# Designing a minibinder against an AIG2-like gamma-glutamylcyclotransferase domain

The target was a gamma-glutamylcyclotransferase AIG2-like domain-containing protein from Actinomycetota.

Target sequence: MHRLPVAPPAACDPHRPGEAGAPLVVSSPHLLFVYGTLRPGEVRWHHLEPFVVGEGVPATVPGQLFDTGLEYPAAMFDRAGTIHGRVYQLAAATLDAALAHLDEVEGAVRGLYHRVVVGTSDGEQAWAYQCGDERLLVRHLEHGDWMLR

Starting binder: MEEELKSFKKLEKEFEKYKKKYPYISGFIVAIPHLFKTAYESGDIKRMKEVVSIFRKFLEIIKSAKSEKEARKKMLKLLRKLIAQ

The two are predicted to dock like this:
Amino acid sequence: MHRLPVAPPAACDPHRPGEAGAPLVVSSPHLLFVYGTLRPGEVRWHHLEPFVVGEGVPATVPGQLFDTGLEYPAAMFDRAGTIHGRVYQLAAATLDAALAHLDEVEGAVRGLYHRVVVGTSDGEQAWAYQCGDERLLVRHLEHGDWMLR
Amino acid sequence: MEEELKSFKKLEKEFEKYKKKYPYISGFIVAIPHLFKTAYESGDIKRMKEVVSIFRKFLEIIKSAKSEKEARKKMLKLLRKLIAQ
């Protein structure tokens, strides 16, 4: 049995002000950074594929990546380190539908993941799913790449 | 507008019969109702007709495809026509 910790809302709360000048940003990111099972060739790609435009690009974000021991990774983006993944553009016409669906898919891990904004190596802002339960941080993947696990 | 809504609801009902055939098409199915709802709320009859047309083709694909991979590939091509800008 598990449940979300009551604290810390600031670290995982999408209501946090943006990194800088958040009140001046009028729209949500149309980009999603993926680093695990949502990548092409991985078990959950079919949940993302209908909503992406183009082929995506390789990218990195700051943070640490862990193997949960449950056939999927967990990421912490507020730590030093490098996580390797890909950034996909989400089609504008279905942006809200895509985010709602992916939140459900990631929320099927019983609230263990939260959608946050991250800064990519190319200076873009993207959505990404951060682990909300430190018990999933079982084995640190020092290389930061789920594909090399 | 009501004609398109009736057509859409009929297709949703029929699609339920095939939902279990290919469990990994869920993202494609979810996209269609959202596109239709957006068009409906904006009163865009032309767009509603486009979504209904693509949804009908989804049904034909799931009936005729030889594999889930084939079905997803065909559905993706059609869905991208709806969302290309």

All structures and binding effects here were computed rather than measured, so read them as predictions.

## Helix 2 and the loop before it

The first mutant carried S26->L in binder helix 2. The starting design had no reliable placement on the target, so S26 had no assignable partners. There was reason to expect weaker binding from this replacement. The mutant could not be placed either, leaving no contacts to explain why.

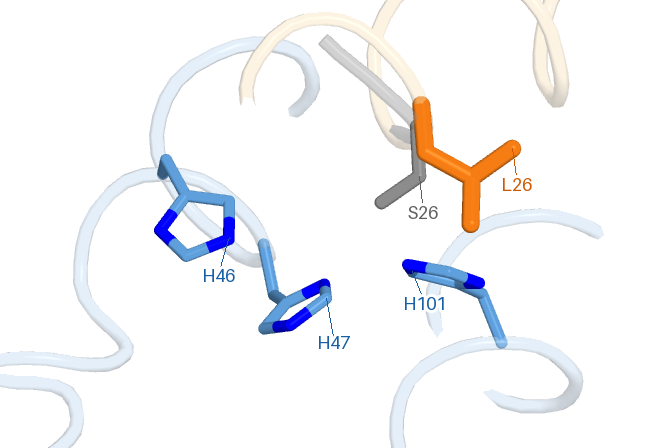
S26->L near target H46, H47 and H101, with the old side chain in gray, the new one in orange and target residues in blue. Throughout, dashed lines are the polar contacts of just the one model drawn; the description keeps to bonds found in a majority of the models.

Next came L35->Y, further along helix 2, where the leucine's partners were likewise unknown. Given this replacement, binding was expected to diminish. The binding mode remained unresolved, and the starting design stayed the template, meaning the best design so far and the base for the next mutant.

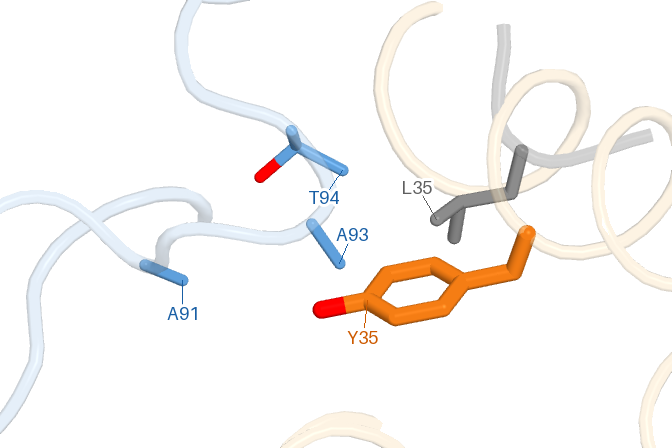
L35->Y near target A91, A93 and T94.

Y24->T changed a residue in the loop before helix 2, again with no established contacts. Through this replacement, predicted affinity rose sharply. The binder now settled into a defined position, with T24 against target H46. The bulky ring may have obstructed that fit. This mutant became the template.

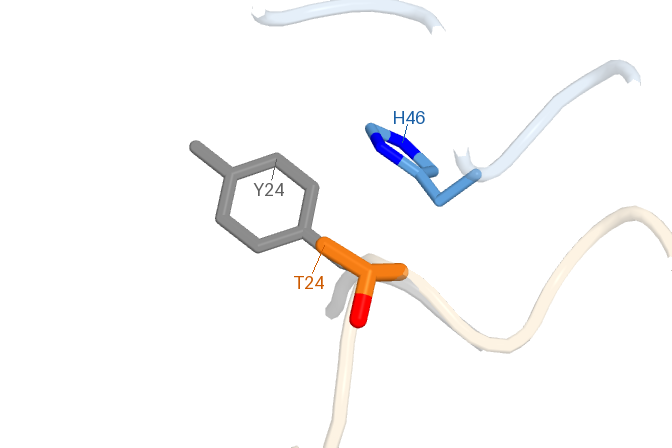
Y24->T beside target H46.

## Around target H46, P50, T94 and H101

S26->I, F28->W and R80->F came together. In the template, S26 grazed target H47 and H101, F28 rested on target P50, and R80 in helix 4 hydrogen-bonded to the target backbone at E49, P50 and V52. Should the binder carry all three, the prediction ran, its affinity would fall steeply. No dependable complex emerged. Crowding at 26 or 28 and loss of the arginine's hydrogen bonds were all plausible causes, but they could not be separated.

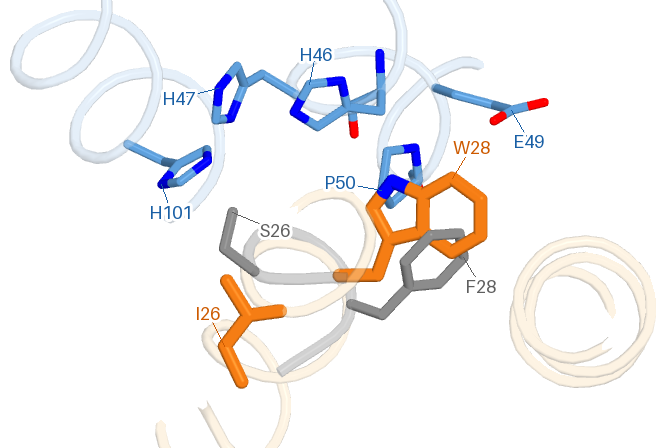
F28->W and S26->I laid onto the earlier design's pose, with target H46, H47, E49, P50 and H101.

L35->F replaced a leucine that now lay against target A93 and T94. This variant was predicted to bind far worse, and it lost its defined placement. Both side chains are hydrophobic, so shape was the likely problem, with a rigid ring fitting poorly where a branched chain had sat.

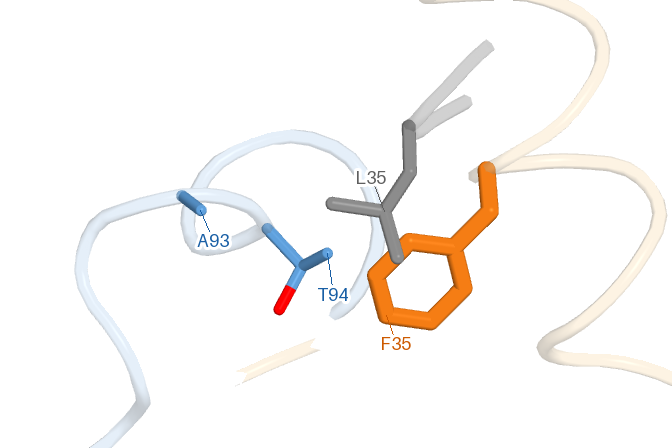
L35->F beside target A93 and T94.

V30->K put a charge where the valine had touched target H101. There was reason to expect that this weakened binding. K30 kept the H101 contact and formed a salt bridge with target E104, but binder H34 lost contact with target T94. An exposed salt bridge often gains little, and this one may not have paid for disturbing the helix's packing.

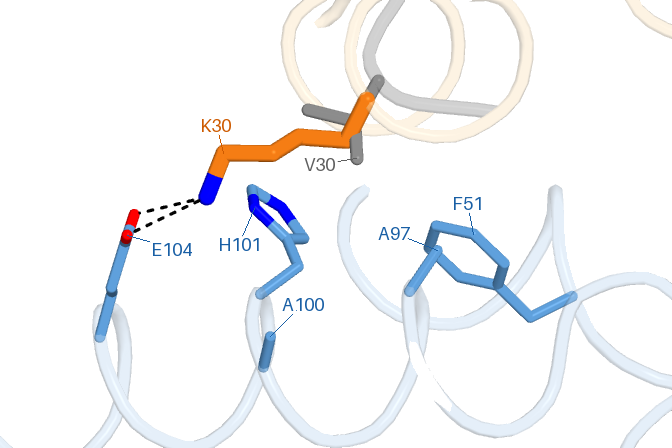
V30->K among target F51, A97, A100, H101 and E104.

T24->K returned to the loop residue resting on target H46. Given this replacement, binding was expected to improve. K24 leaned on the same histidine, so the contacts did not explain the gain, though a long, flexible chain might lie more comfortably along the ring. K24 was carried into the template.

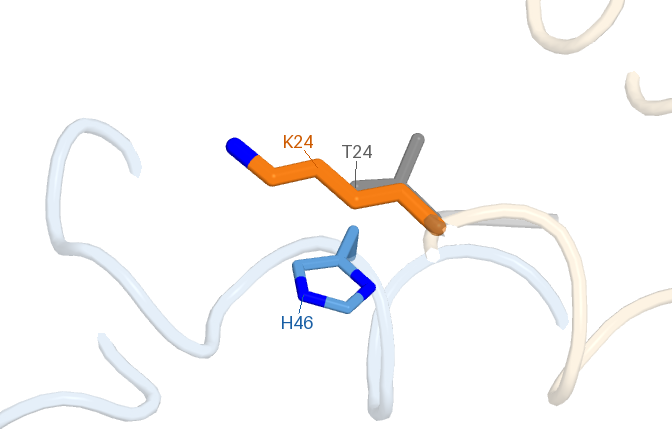
T24->K beside target H46.

L35->M offered an unbranched hydrophobic chain in place of the leucine on target A93 and T94. With this modification, computed affinity fell. M35 held on to T94 but lost A93, suggesting that leucine's branch helped it cover both.

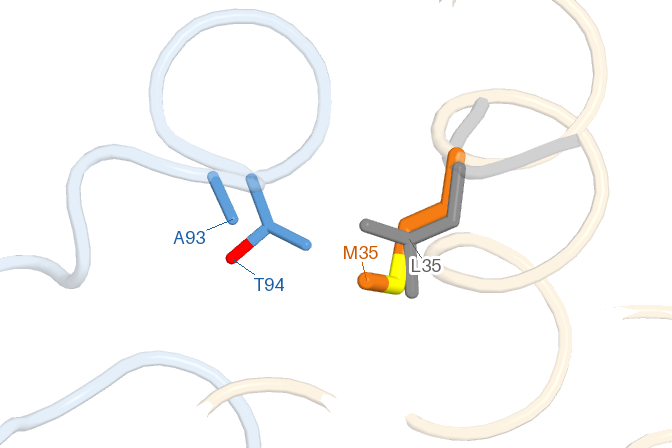
L35->M beside target A93 and T94.

F28->D swapped the ring lying on target P50 for a short acid. Should the binder carry it, affinity was predicted to fall. D28 still reached P50, and binder L76 gained a contact there too. Even so, aspartate offers a proline little nonpolar surface, and its charge may have been unwelcome near target E49.

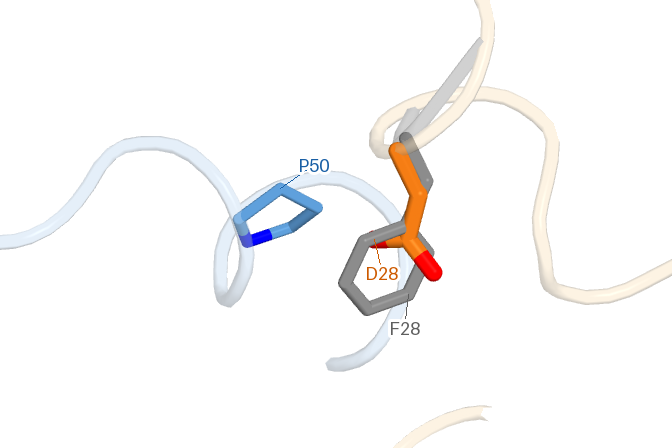
F28->D beside target P50.

S26->Y enlarged the serine that brushed target H47 and H101. The variant bound far worse in the prediction and had no trustworthy docked position. Together with the earlier leucine, and consistent with the isoleucine-containing mutant, this suggested little room for bulk at binder position 26.

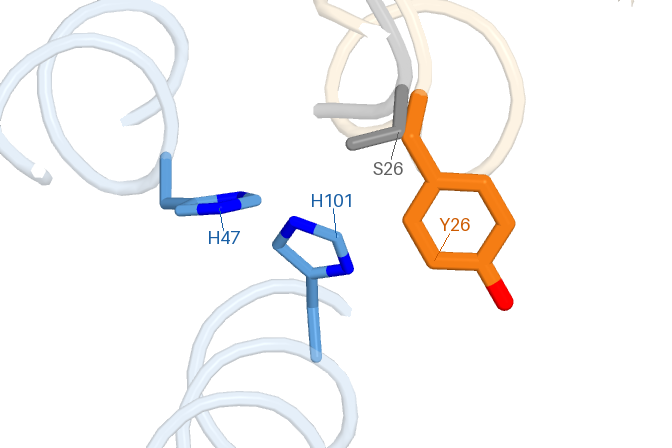
S26->Y laid onto the earlier design's pose, with target H47 and H101.

F28->Y, P33->A and H34->Y were combined in helix 2. F28 had covered target P50, P33 had no lasting target partner, and H34 had touched target A97 while hydrogen-bonding to the backbone of target A93. There was reason to expect stronger binding from the trio.

Y28 kept P50 and added a hydrogen bond to target E49. Y34 spread across target A93, T94, D96 and A97 and hydrogen-bonded to D96, while A33 made no steady contact. Binder V30 and A31 both gained contact with target F51, and binder I83 lost its contact with target A93. The tyrosines may have improved the fit, and removing a proline may have steadied the helix, but no single replacement could take the credit. All three entered the template.

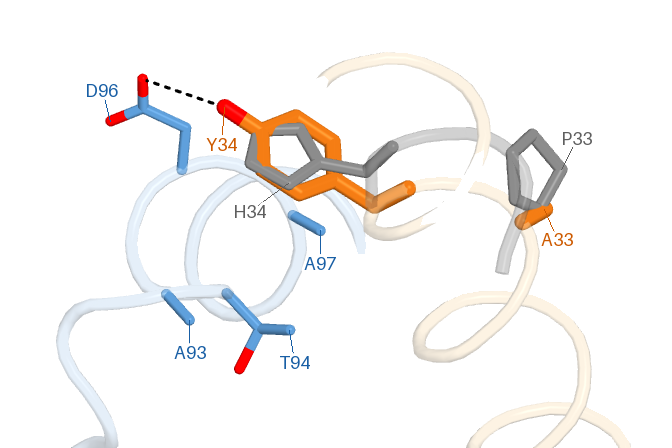
H34->Y and P33->A, with target A93, T94, D96 and A97.

## Helix 4 and its neighbors

L76->K replaced a helix 4 leucine that lay against target E49. Given this replacement, expected binding was essentially unaltered. K76 hydrogen-bonded to the target backbone at E49 and V52. Binder Y28 also pressed against E49, binder R72 formed a salt bridge with it, and binder R80 reached target V53. The cost of stripping water from polar groups may have offset these additions. The template kept L76.

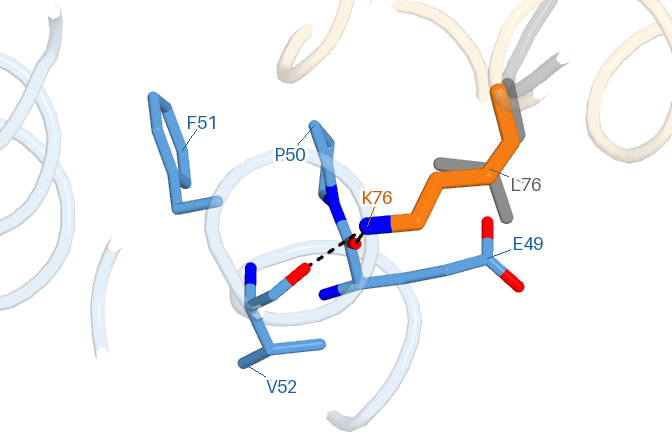
L76->K near target E49, P50, F51 and V52.

L35->R, L79->V and R80->Q altered both helices. L35 had covered target A93 and T94, L79 had rested on target P50, and R80 had hydrogen-bonded to the target backbone at E49 and V52. Through these replacements, modeled affinity dropped sharply.

R35 retained only T94, V79 scarcely reached P50, and Q80 had no persistent partner. Binder Y34 lost both its packing and its hydrogen bond with target D96, although binder Y28 gained packing and R72 a salt bridge at target E49. Several anchors apparently loosened at once, so the blame could not be assigned.

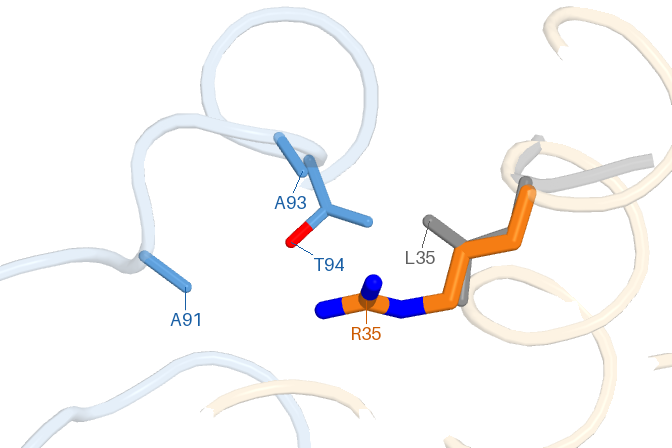
L35->R near target A91, A93 and T94.

K24->R, L35->E and L79->M changed the residues touching, respectively, target H46, the A93 and T94 pair, and P50. Should the binder carry this set, a large fall in affinity was predicted. The complex could no longer be modeled with confidence. An acid at the sensitive position 35 was a reasonable suspect, though this mutant did not isolate it.

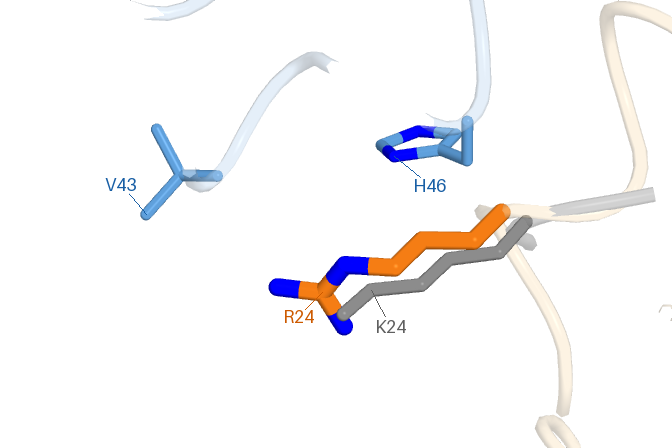
K24->R near target V43 and H46.

I83->D replaced the isoleucine near the binder's C terminus that sat against target A91. This variant probably bound worse, going by the prediction. D83 only skimmed target A91 and A93, and binder Y34 lost its hydrogen bond to target D96. The extra contacts of binder Y28 and R72 with target E49 reappeared, but presumably could not make up for the lost nonpolar packing.

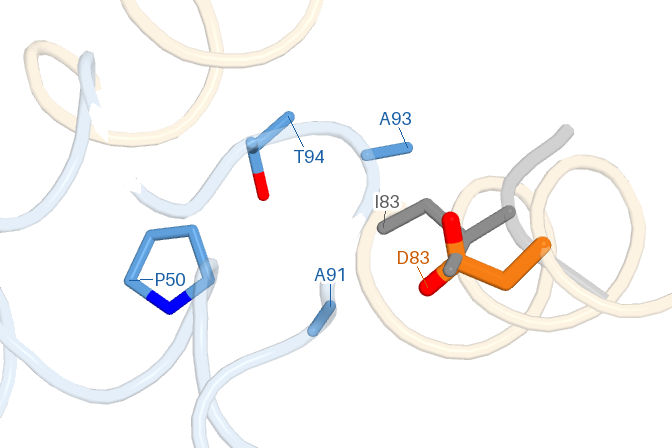
I83->D near target P50, A91, A93 and T94.

L79->M was then made alone, at the leucine on target P50. There was reason to expect binding neither stronger nor weaker. M79 made only glancing contact with P50 and binder Y34 lost its bond to target D96, while binder Y28 and R72 again gained contacts with target E49. These shifts may have balanced out, which also made methionine an unlikely sole cause of the drop seen alongside K24->R and L35->E. The template kept L79.

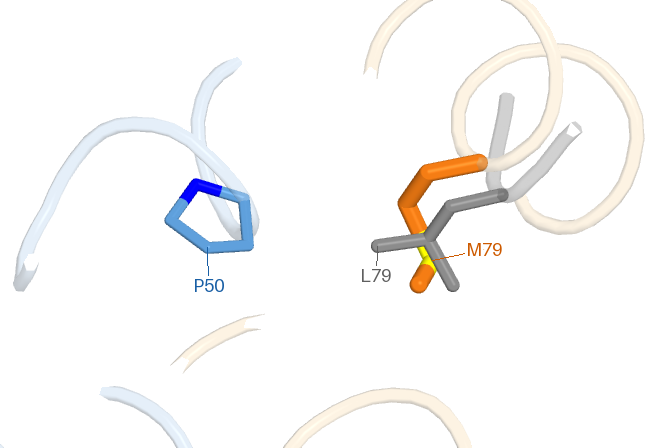
L79->M beside target P50.

## The loop and helices 1 and 2

K24->Q, Y28->L and V30->I came as a set. K24 had touched target H46, Y28 had covered target P50 and hydrogen-bonded to target E49, and V30 had contacted target F51 and H101. Given these replacements, binding was expected to stay about the same. Each new residue kept its predecessor's packing partners. The hydrogen bond from position 28 disappeared, and binder R72 gained a salt bridge to E49. Preserved packing seemed to be enough, although opposing effects could have canceled. The template was unchanged.

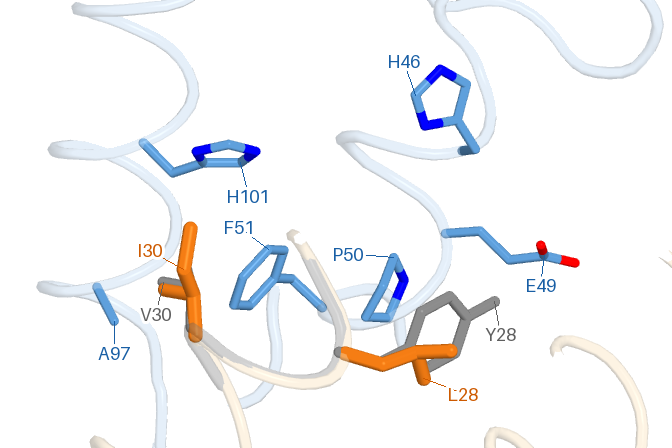
V30->I and Y28->L, with target H46, E49, P50, F51, A97 and H101.

L35->Q put a polar side chain of similar size in place of the leucine on target A93 and T94. Through this replacement alone, predicted affinity fell steeply. Q35 hardly reached either residue, and binder Y34 lost its hydrogen bond to target D96. The leucine's nonpolar packing probably helped seat this stretch of helix 2.

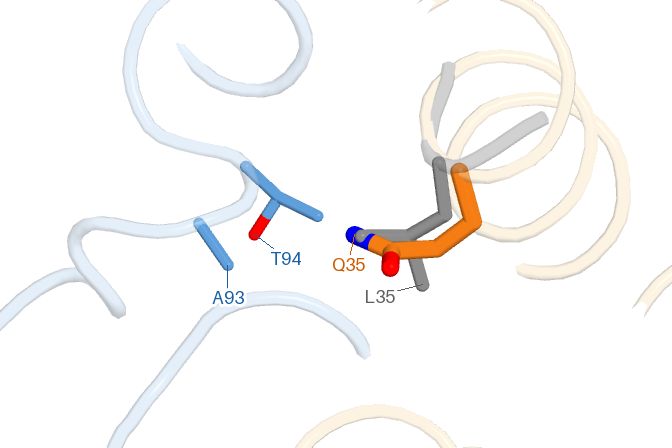
L35->Q beside target A93 and T94.

E3->K reversed a charge in binder helix 1, at a residue with no consistent target contact. Should the binder carry it, affinity was predicted to hold steady. K3 found no partner either, presumably because it lay too far from the interface, and it was not kept.

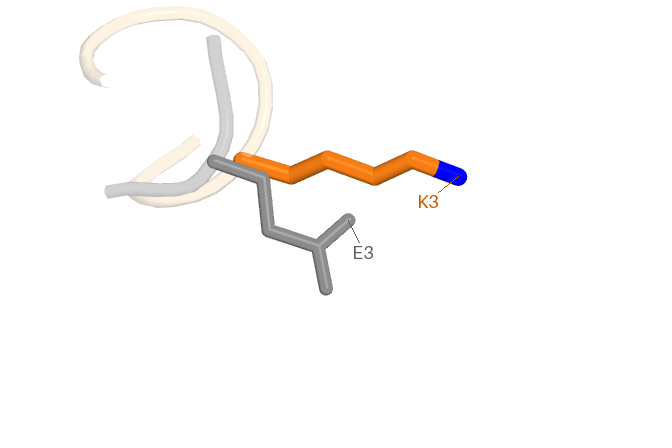
E3->K, with no target residue close enough to be drawn.

## The whole interface

The best design overall carried Y24->K (by way of threonine), F28->Y, P33->A and H34->Y. It was predicted to bind far better than the start, with a confidently modeled interface.

Final binder: MEEELKSFKKLEKEFEKYKKKYPKISGYIVAIAYLFKTAYESGDIKRMKEVVSIFRKFLEIIKSAKSEKEARKKMLKLLRKLIAQ

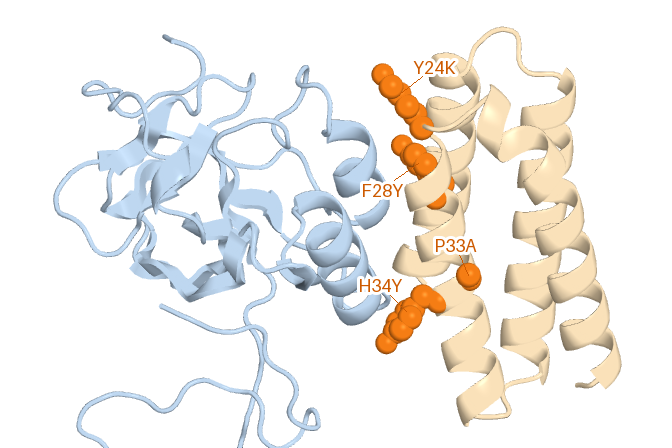
The final complex, with the target in pale blue, the binder in pale orange and side chains that differ from the start as orange spheres.

The predictions favored a binder that laid helices 2 and 4 across the target's H46 to V52 and A91 to H101 stretches, with closely fitted nonpolar packing supported by hydrogen bonds. The clearest preference was for leucine at binder position 35, against target A93 and T94. Every mutant that changed it fared worse, whether the substitute was aromatic, unbranched, polar or charged. Position 26 did best as a small serine. At position 24, against target H46, lysine beat threonine and threonine far outdid tyrosine, while glutamine was tolerated in combination.

Elsewhere in helix 2, the predictions favored an aromatic or other hydrophobic residue at 28 over target P50, and valine or possibly isoleucine at 30 against target F51 and H101, with binder A31 also touching F51. The best design had tyrosine at 34 spanning target A93 to A97 and alanine at 33, though both arrived only as part of a group.

In helix 4, binder R72 rested on target H46, R80 hydrogen-bonded to the target backbone, and I83 supplied nonpolar contact with target A91. Both mutants lacking R80 fared far worse, but each carried other replacements. Positions 76 and 79 were more forgiving, accepting lysine and methionine respectively.

The predictions argued against bulk at binder position 26, tyrosine at 24, aspartate at 28 or 83, lysine at 30 and any tested departure from L35. They also gave little reason to trade packing for polar contacts, since added salt bridges repeatedly came without any gain in expected binding.